A site built mainly from helices poses a mixed chemical problem: a binder must cover exposed aliphatic and aromatic side chains while accommodating the charged groups among them. On the target studied here, a helix-turn-helix domain protein from Bacillota, the site combined valines, leucines, an isoleucine and tyrosines with acidic and basic residues, and nearby loops offered backbone groups for hydrogen bonding.

The target sequence was: MPFKKVNVKDEINKRLENDAELKKAYDCAQLEYEVLKQLVKMRKEMGFSQSDVAKKSGLTQQMVSRIETVGNSPTLRNFIKYVDSLGLEIKLEKKNTDVEYSKM

The starting binder was a nanobody (VHH) with the sequence: QWQLVESGGGLVQAGGSLRLSCTASGFTFGILFSGWYRQTAGNEREWVAFIVGNGYASYADSVKGRFTISRDNAKNTVYLQMNSLKPEDTAVYYCAAVEPGDPDDLHWGQGTPVTVSS

Here is the predicted structure of the unmutated complex.
């Protein structure tokens, strides 16, 4: 490496603490990552390659790869095709998804 | 393995413009956070700009209004448009990226030199 290693954690936290808009965008990107990580894990557990998902969904393999990458913002329609190809369904829940809400 | 490759540096007169590019490969889930640092002969590394995966950008005070960071996700490329360049902008410019799985660890390119002549 041609340069000194920085204290990465301190640099990132310093910028995030001093820019609330950056922090909001960073947190949103982290949530996107967490969703995609779970979907990719499920795909791999089923034994499907990205090419297999493309065949099942009618998407191109390039589109499947882009869906699985943070920041590409697929159309809702294409995301739904991807999710459906894995045999998954999308459920919407209110914040504070407490078990007691299910009794109502 | 991951790779970051910078390009677009060179020699330019003060008041001129350059556009730097950084192309990423080998990142499984893409890039959470990317940006640019620069280093002068005085060995101080300076943050220049960051962009988050959804497009929000933040800049160092010394470059606000003159530099613009942007992304082309289809090309896995981050750009730094540098306008109204000054001799004090002379540095080696390094692309940096954070992948989603390890948000505390910056990955670095090899650098692209920029010289701004007066």

Residues are numbered sequentially along each chain, not by an antibody scheme. All structures were computer models, and every effect on binding was predicted from them rather than measured.

In the starting model, the binder's CDR1 placed Phe29 against target Tyr33, Lys37 and Val40, with a backbone hydrogen bond to target Val70. CDR2 covered the region around target Leu22 and Ala25, while CDR3 reached target Val8, Lys9 and Tyr33. Each design was compared with the parent sequence, meaning the best-ranked sequence up to that point.

Gly101Glu, in CDR3, gave stronger predicted binding. Glycine had only grazed target Tyr33, whereas glutamate rested against it. The methylene groups of glutamate can cover part of an aromatic ring while leaving the carboxylate exposed to water, which may explain the gain. This design became the parent sequence.

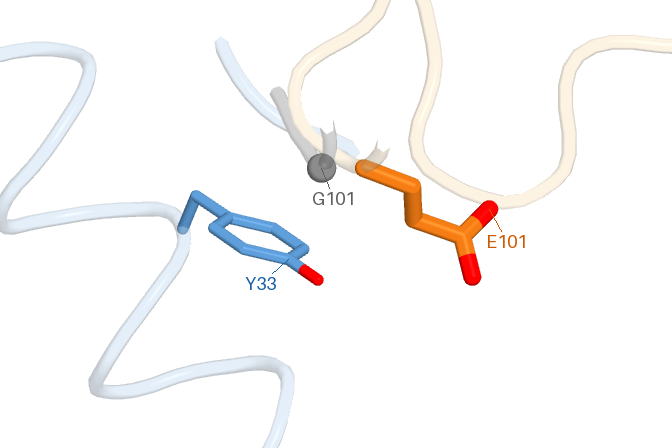
Gly101Glu beside target Tyr33, with the old residue in gray, the new one in orange and the target in blue. Throughout, dashed lines are the polar contacts of just the one model drawn; some don't hold up in repeat predictions, and the text doesn't count them.

With Phe50Leu in CDR2, predicted binding was essentially unchanged. Phenylalanine had lain against target Arg15, and leucine kept that contact while also reaching target Leu22. An aromatic ring therefore seemed unnecessary here, since an aliphatic side chain served about equally well. The parent sequence retained Phe50.

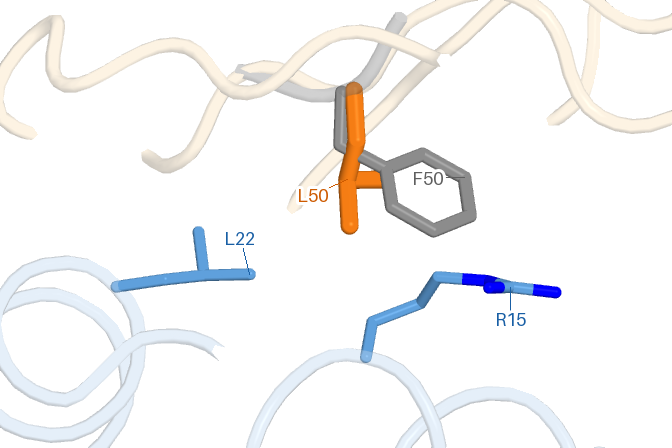
Phe50Leu with target Arg15 and Leu22.

The CDR3 pair Glu101Ile/Asp105Gly weakened predicted binding. Isoleucine maintained the contact with target Tyr33 and added one with Lys37, while glycine gave up the marginal contact that Asp105 had made with target Val8. Removing two negative charges near target lysines, or making the loop more flexible, could have been costly, but the effects of the two mutations could not be separated.

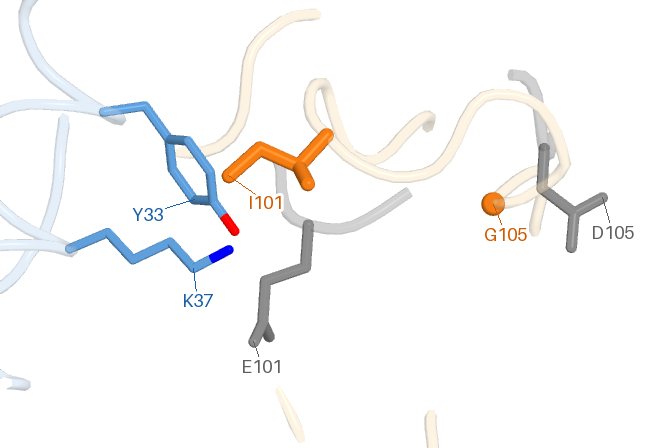
Glu101Ile/Asp105Gly with target Tyr33 and Lys37, the old binder superimposed on the new pose.

Asn54Gly made no appreciable difference to predicted binding. This CDR2 asparagine had touched target Ala25, and glycine had no consistent partner on the target. The small contact apparently contributed little, although removing it brought no advantage, and Asn54 stayed.

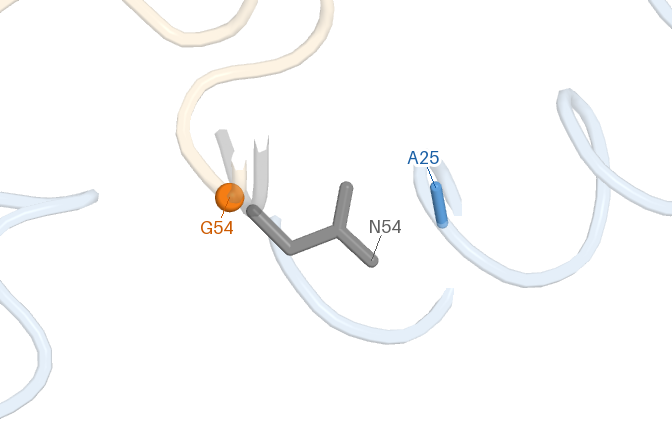
Asn54Gly near target Ala25.

Predicted binding was weaker with Pro100Glu in CDR3. Glutamate still met target Tyr33, as proline had, and binder Val98 gained a contact with target Val8. The losses appeared in CDR1, where Phe29 lost both its contact with target Lys37 and its backbone hydrogen bond to Val70, and binder Leu32 separated from target Tyr26. Proline restricts the backbone, so it may have held CDR3 in a shape that helped neighboring residues seat properly.

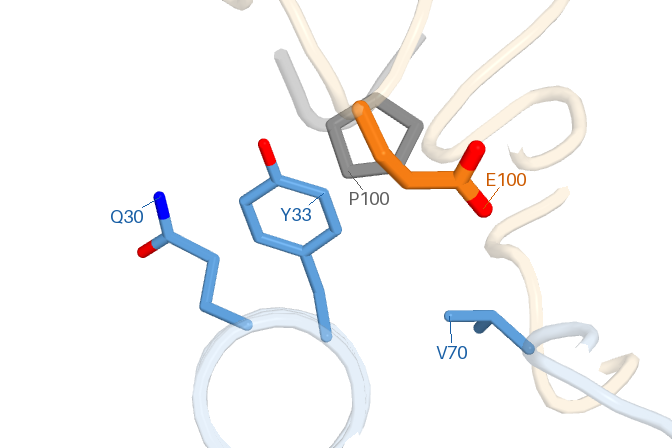
Pro100Glu with target Gln30, Tyr33 and Val70.

Tyr56Leu/Pro100Leu made predicted binding much weaker. In CDR2, Leu56 preserved the contacts with target Glu21, Leu22 and Ala25 but had no hydroxyl to replace the tyrosine's hydrogen bond to Asp19. Binder Ser58 lost its bond to the same aspartate. In CDR3, Leu100 touched target Val70 as well as Tyr33, yet the backbone bond between binder Phe29 and target Val70 disappeared. The added packing, including binder Tyr37 against target Val8, apparently did not compensate for the lost hydrogen bonds. This design alone could not assign the cost to either mutation.

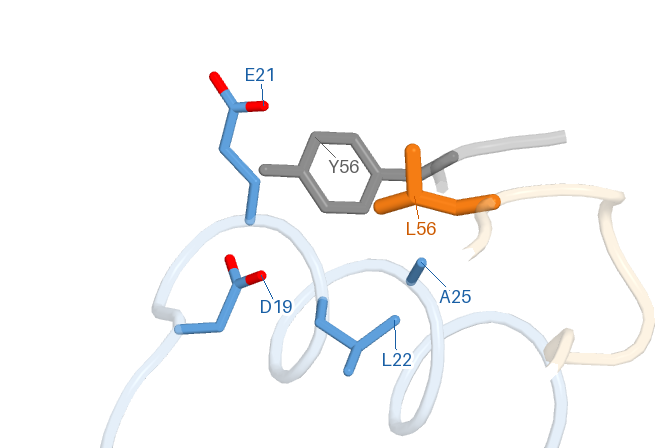
Tyr56Leu among target Asp19, Glu21, Leu22 and Ala25.

For Leu32Asn/Tyr56Ile, predicted binding was also far weaker. The complex could not be modelled reliably, so no new contacts could be described. In the parent sequence, CDR1 Leu32 had covered target Tyr26, Ala29 and Gln30, and binder Tyr56 had hydrogen-bonded to target Asp19. Placing a polar amide on a largely nonpolar patch while removing that hydroxyl was a plausible cause, inferred only from the earlier contacts.

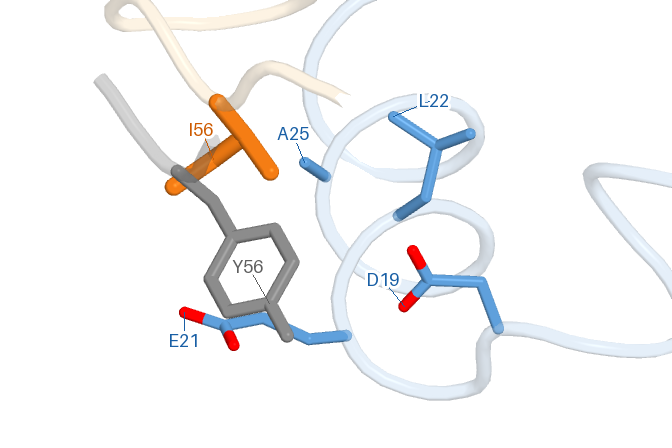
Tyr56Ile with target Asp19, Glu21, Leu22 and Ala25.

Asp105Thr left predicted binding about where it had been. Both aspartate and threonine made only glancing contact with target Val8, consistent with a CDR3 position at the edge of the interface. The mutation was not carried forward.

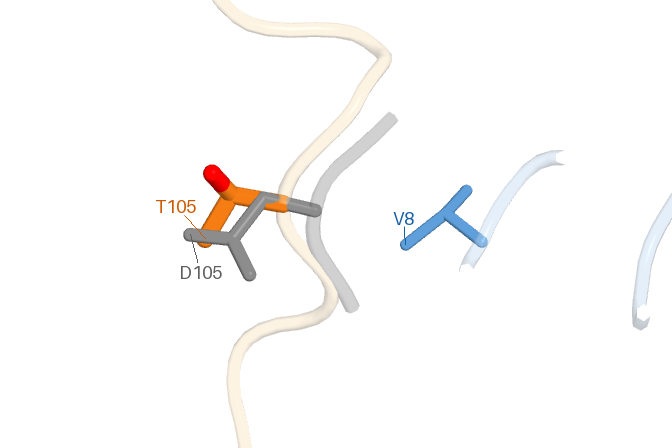
Asp105Thr beside target Val8.

Phe33Leu/Leu106Ile strengthened predicted binding. In CDR1, Phe33 had contacted target Ile12 and Tyr26, and the smaller leucine kept only Tyr26. In CDR3, isoleucine took over leucine's contact with target Val8. Both positions stayed hydrophobic, so a better fit of shapes was possible, but the contacts did not explain the gain and neither mutation was examined alone. Both joined Glu101 in the new parent sequence.

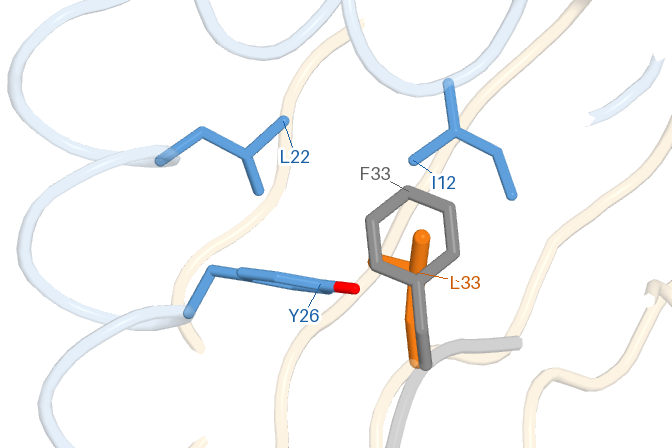
Phe33Leu in the binder, with target Ile12, Leu22 and Tyr26.

Against this parent sequence, Pro100Ala was predicted to bind more weakly. Alanine remained against target Tyr33, but the adjacent binder Glu101 lost its contact with that residue, and framework Tyr37 lost its contact with target Glu11. Because a small, neutral replacement was unfavorable too, proline's constraint on the loop seemed a better explanation than size or charge alone.

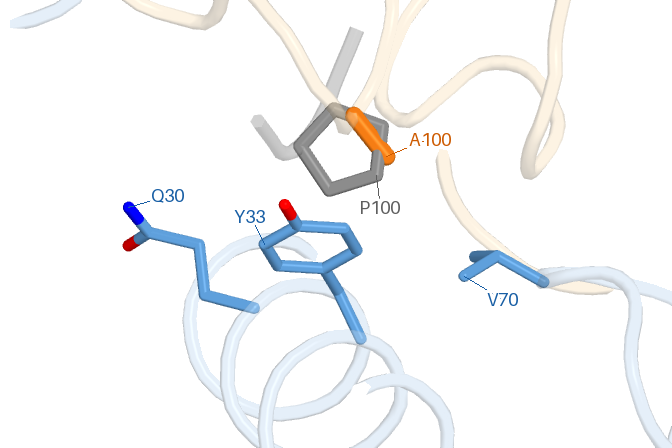
Pro100Ala with target Gln30, Tyr33 and Val70.

Asp105Thr, now applied to the updated parent sequence, gave weaker predicted binding. The residue's faint contact shifted from target Val8 to Lys5. Elsewhere, binder Leu32 reached target Tyr33, and binder Glu101 gained a hydrogen bond to that tyrosine and a salt bridge with target Lys37. These seemingly favorable additions did not account for the result. The same mutation had been neutral earlier, suggesting that its effect depended on the surrounding sequence.

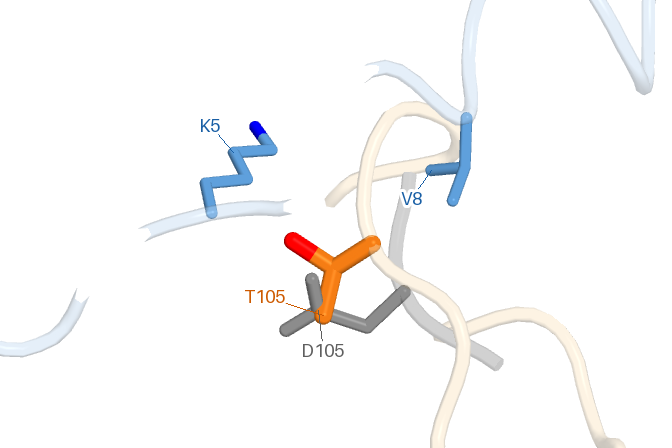
Asp105Thr near target Lys5 and Val8.

Phe29Met in CDR1 roughly matched the parent sequence in predicted binding. Methionine kept the contacts with target Tyr33 and Val40, exchanged Lys37 for Leu36, and preserved the backbone hydrogen bond to Val70. A flexible hydrophobic chain thus appeared able to stand in for the ring on this part of the helix. With nothing gained, Phe29 was retained.

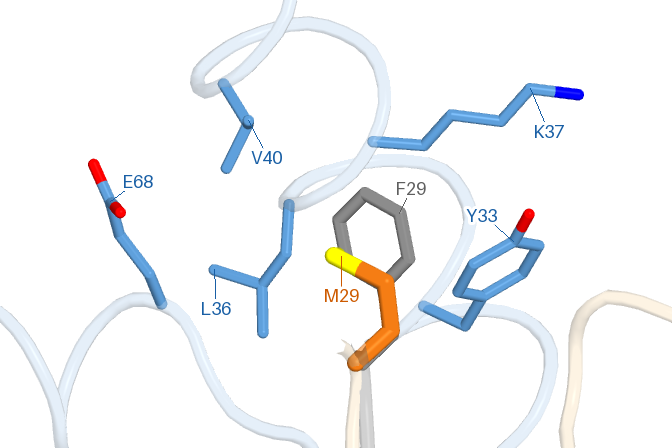
Phe29Met among target Tyr33, Leu36, Lys37, Val40 and Glu68.

Weaker predicted binding followed from Val98Ile/Glu101Gly in CDR3. Isoleucine met target Ile12 just as valine had, while glycine left only slight contact with target Tyr33. Binder Val52 also lost its contact with target Tyr26, although framework Asn73 gained a hydrogen bond to target Asn72. The result agreed with the earlier advantage of glutamate over glycine at position 101, but a contribution from Ile98 could not be excluded.

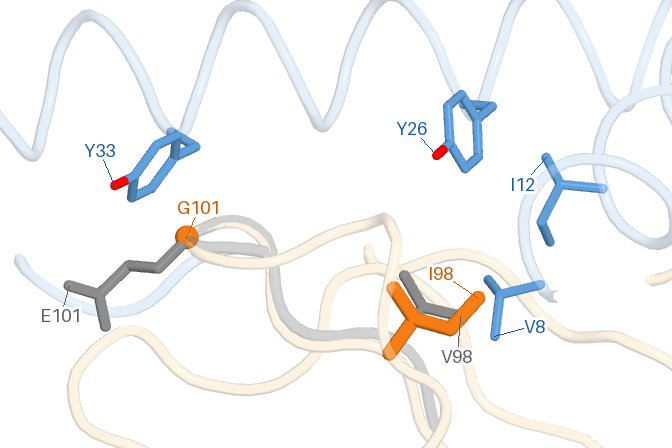
Val98Ile/Glu101Gly with target Val8, Ile12, Tyr26 and Tyr33.

Pro100Leu/Pro103Trp weakened predicted binding sharply. Leu100 spread beyond target Tyr33 to Gln30 and Glu34. Binder Pro103 had skimmed target Ile12, Tyr26 and Gln30, whereas tryptophan lay against Lys9. Although further contacts formed, including binder Leu33 and Phe50 with target Ile12, binder Phe29 lost its backbone bond to target Val70, and binder Glu101 and Asp104 parted from target Tyr33 and Lys9, respectively. Replacing two prolines with larger residues probably rearranged CDR3.

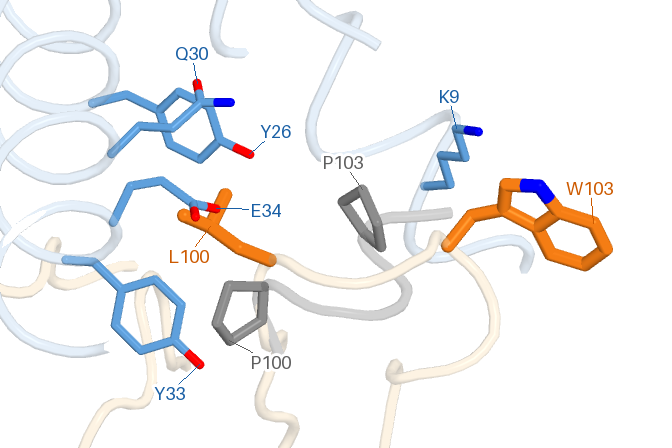
Pro100Leu/Pro103Trp with target Lys9, Tyr26, Gln30, Tyr33 and Glu34, the old binder superimposed on the new pose.

With Val98Ile/Glu101Phe, predicted binding was much weaker. Position 98 again stayed against target Ile12. Phe101 contacted target Lys37 in addition to Tyr33, while binder Phe29 lost its contact with that lysine and binder Asp104 left target Lys9. This design differed from Val98Ile/Glu101Gly only at position 101 and fared worse, so phenylalanine seemed to impose a cost beyond the loss of glutamate, perhaps by crowding the neighboring CDR1.

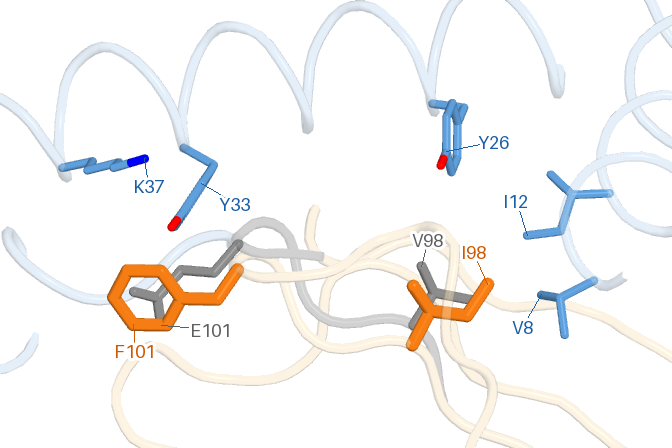
Val98Ile/Glu101Phe with target Val8, Ile12, Tyr26, Tyr33 and Lys37.

Pro100Leu on its own produced far weaker predicted binding. Leucine added target Val70 to the existing Tyr33 contact, but binder Phe29 lost its backbone bond to that valine, and binder Asp104 lost its contact with target Lys9. New contacts from binder Leu33 and Phe50 to target Ile12, and from binder Asn54 to target Ala25, did not offset this. Leucine probably changed the loop's shape and intruded near CDR1, which could explain much of the loss in both paired designs that contained it.

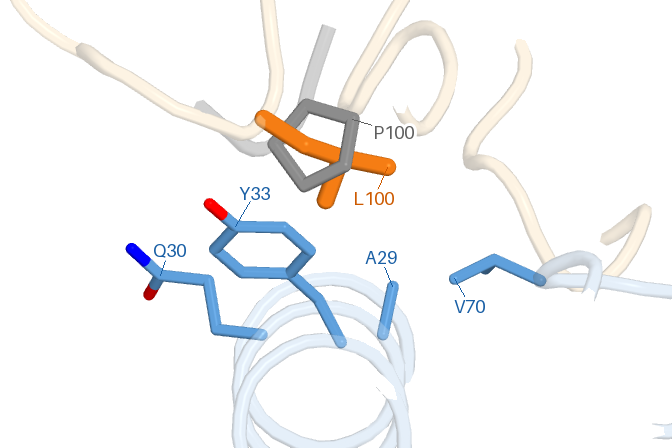
Pro100Leu with target Ala29, Gln30, Tyr33 and Val70.

Val52Arg/Asp104Tyr greatly weakened predicted binding. In CDR2, valine had nestled against target Leu22, Ala25 and Tyr26. Arginine hydrogen-bonded to the backbone of target Glu21 but no longer met Tyr26. In CDR3, Tyr104 exchanged target Lys9 for Ile12, Asn13 and Leu16. Binder Pro100 gained a contact with target Val70, but binder Leu32 and Leu33 separated from target Gln30 and Tyr26, respectively, and binder Ser58 lost its bond to target Asp19. A long, charged side chain on a nonpolar patch and the removal of an acid beside a lysine were both plausible causes, and neither was isolated.

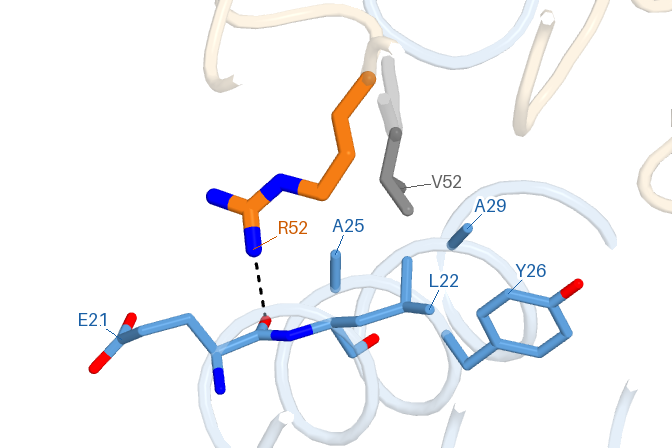
Val52Arg among target Glu21, Leu22, Ala25, Tyr26 and Ala29.

The best design overall carried Phe33Leu/Gly101Glu/Leu106Ile. Its predicted binding was much stronger than that of the starting nanobody, and its interface was modelled with moderate confidence.

Its sequence was: QWQLVESGGGLVQAGGSLRLSCTASGFTFGILLSGWYRQTAGNEREWVAFIVGNGYASYADSVKGRFTISRDNAKNTVYLQMNSLKPEDTAVYYCAAVEPEDPDDIHWGQGTPVTVSS

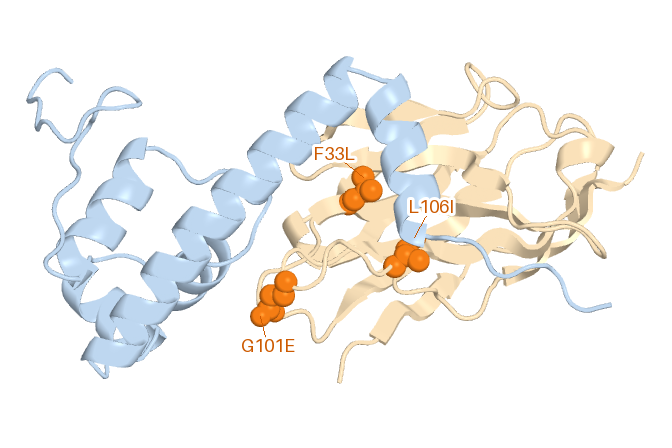
The final complex, with the target in pale blue, the binder in pale orange and the side chains that differ from the start as orange spheres.

Taken together, the predictions favored hydrophobic coverage of the target's helices. Binder position 29 accepted phenylalanine or methionine over target Tyr33 and Val40, with its backbone bonded to Val70. Binder Leu32, Leu33 and Val52 surrounded target Tyr26, while binder Val98 and Ile106 covered target Ile12 and Val8. Leu33 and Ile106 were supported only as a pair. Phenylalanine or leucine at binder position 50 suited target Arg15. Among the polar residues, the best design kept binder Ser58 bonded to target Asp19 and binder Asp104 beside target Lys9.

The clearest predicted preferences lay in CDR3, facing target Tyr33: proline at position 100 and glutamate at 101. The predictions argued against replacing that proline, especially with leucine, and against glycine or a bulky hydrophobic residue at 101. Evidence from paired mutations also counseled caution over a polar residue at 32, arginine at 52, loss of the tyrosine at 56, and large aromatics at 103 or 104. Extra contacts alone were a poor guide, and the models favored side chains that fitted this surface while leaving the hydrogen bonds to target Val70 and Asp19 intact.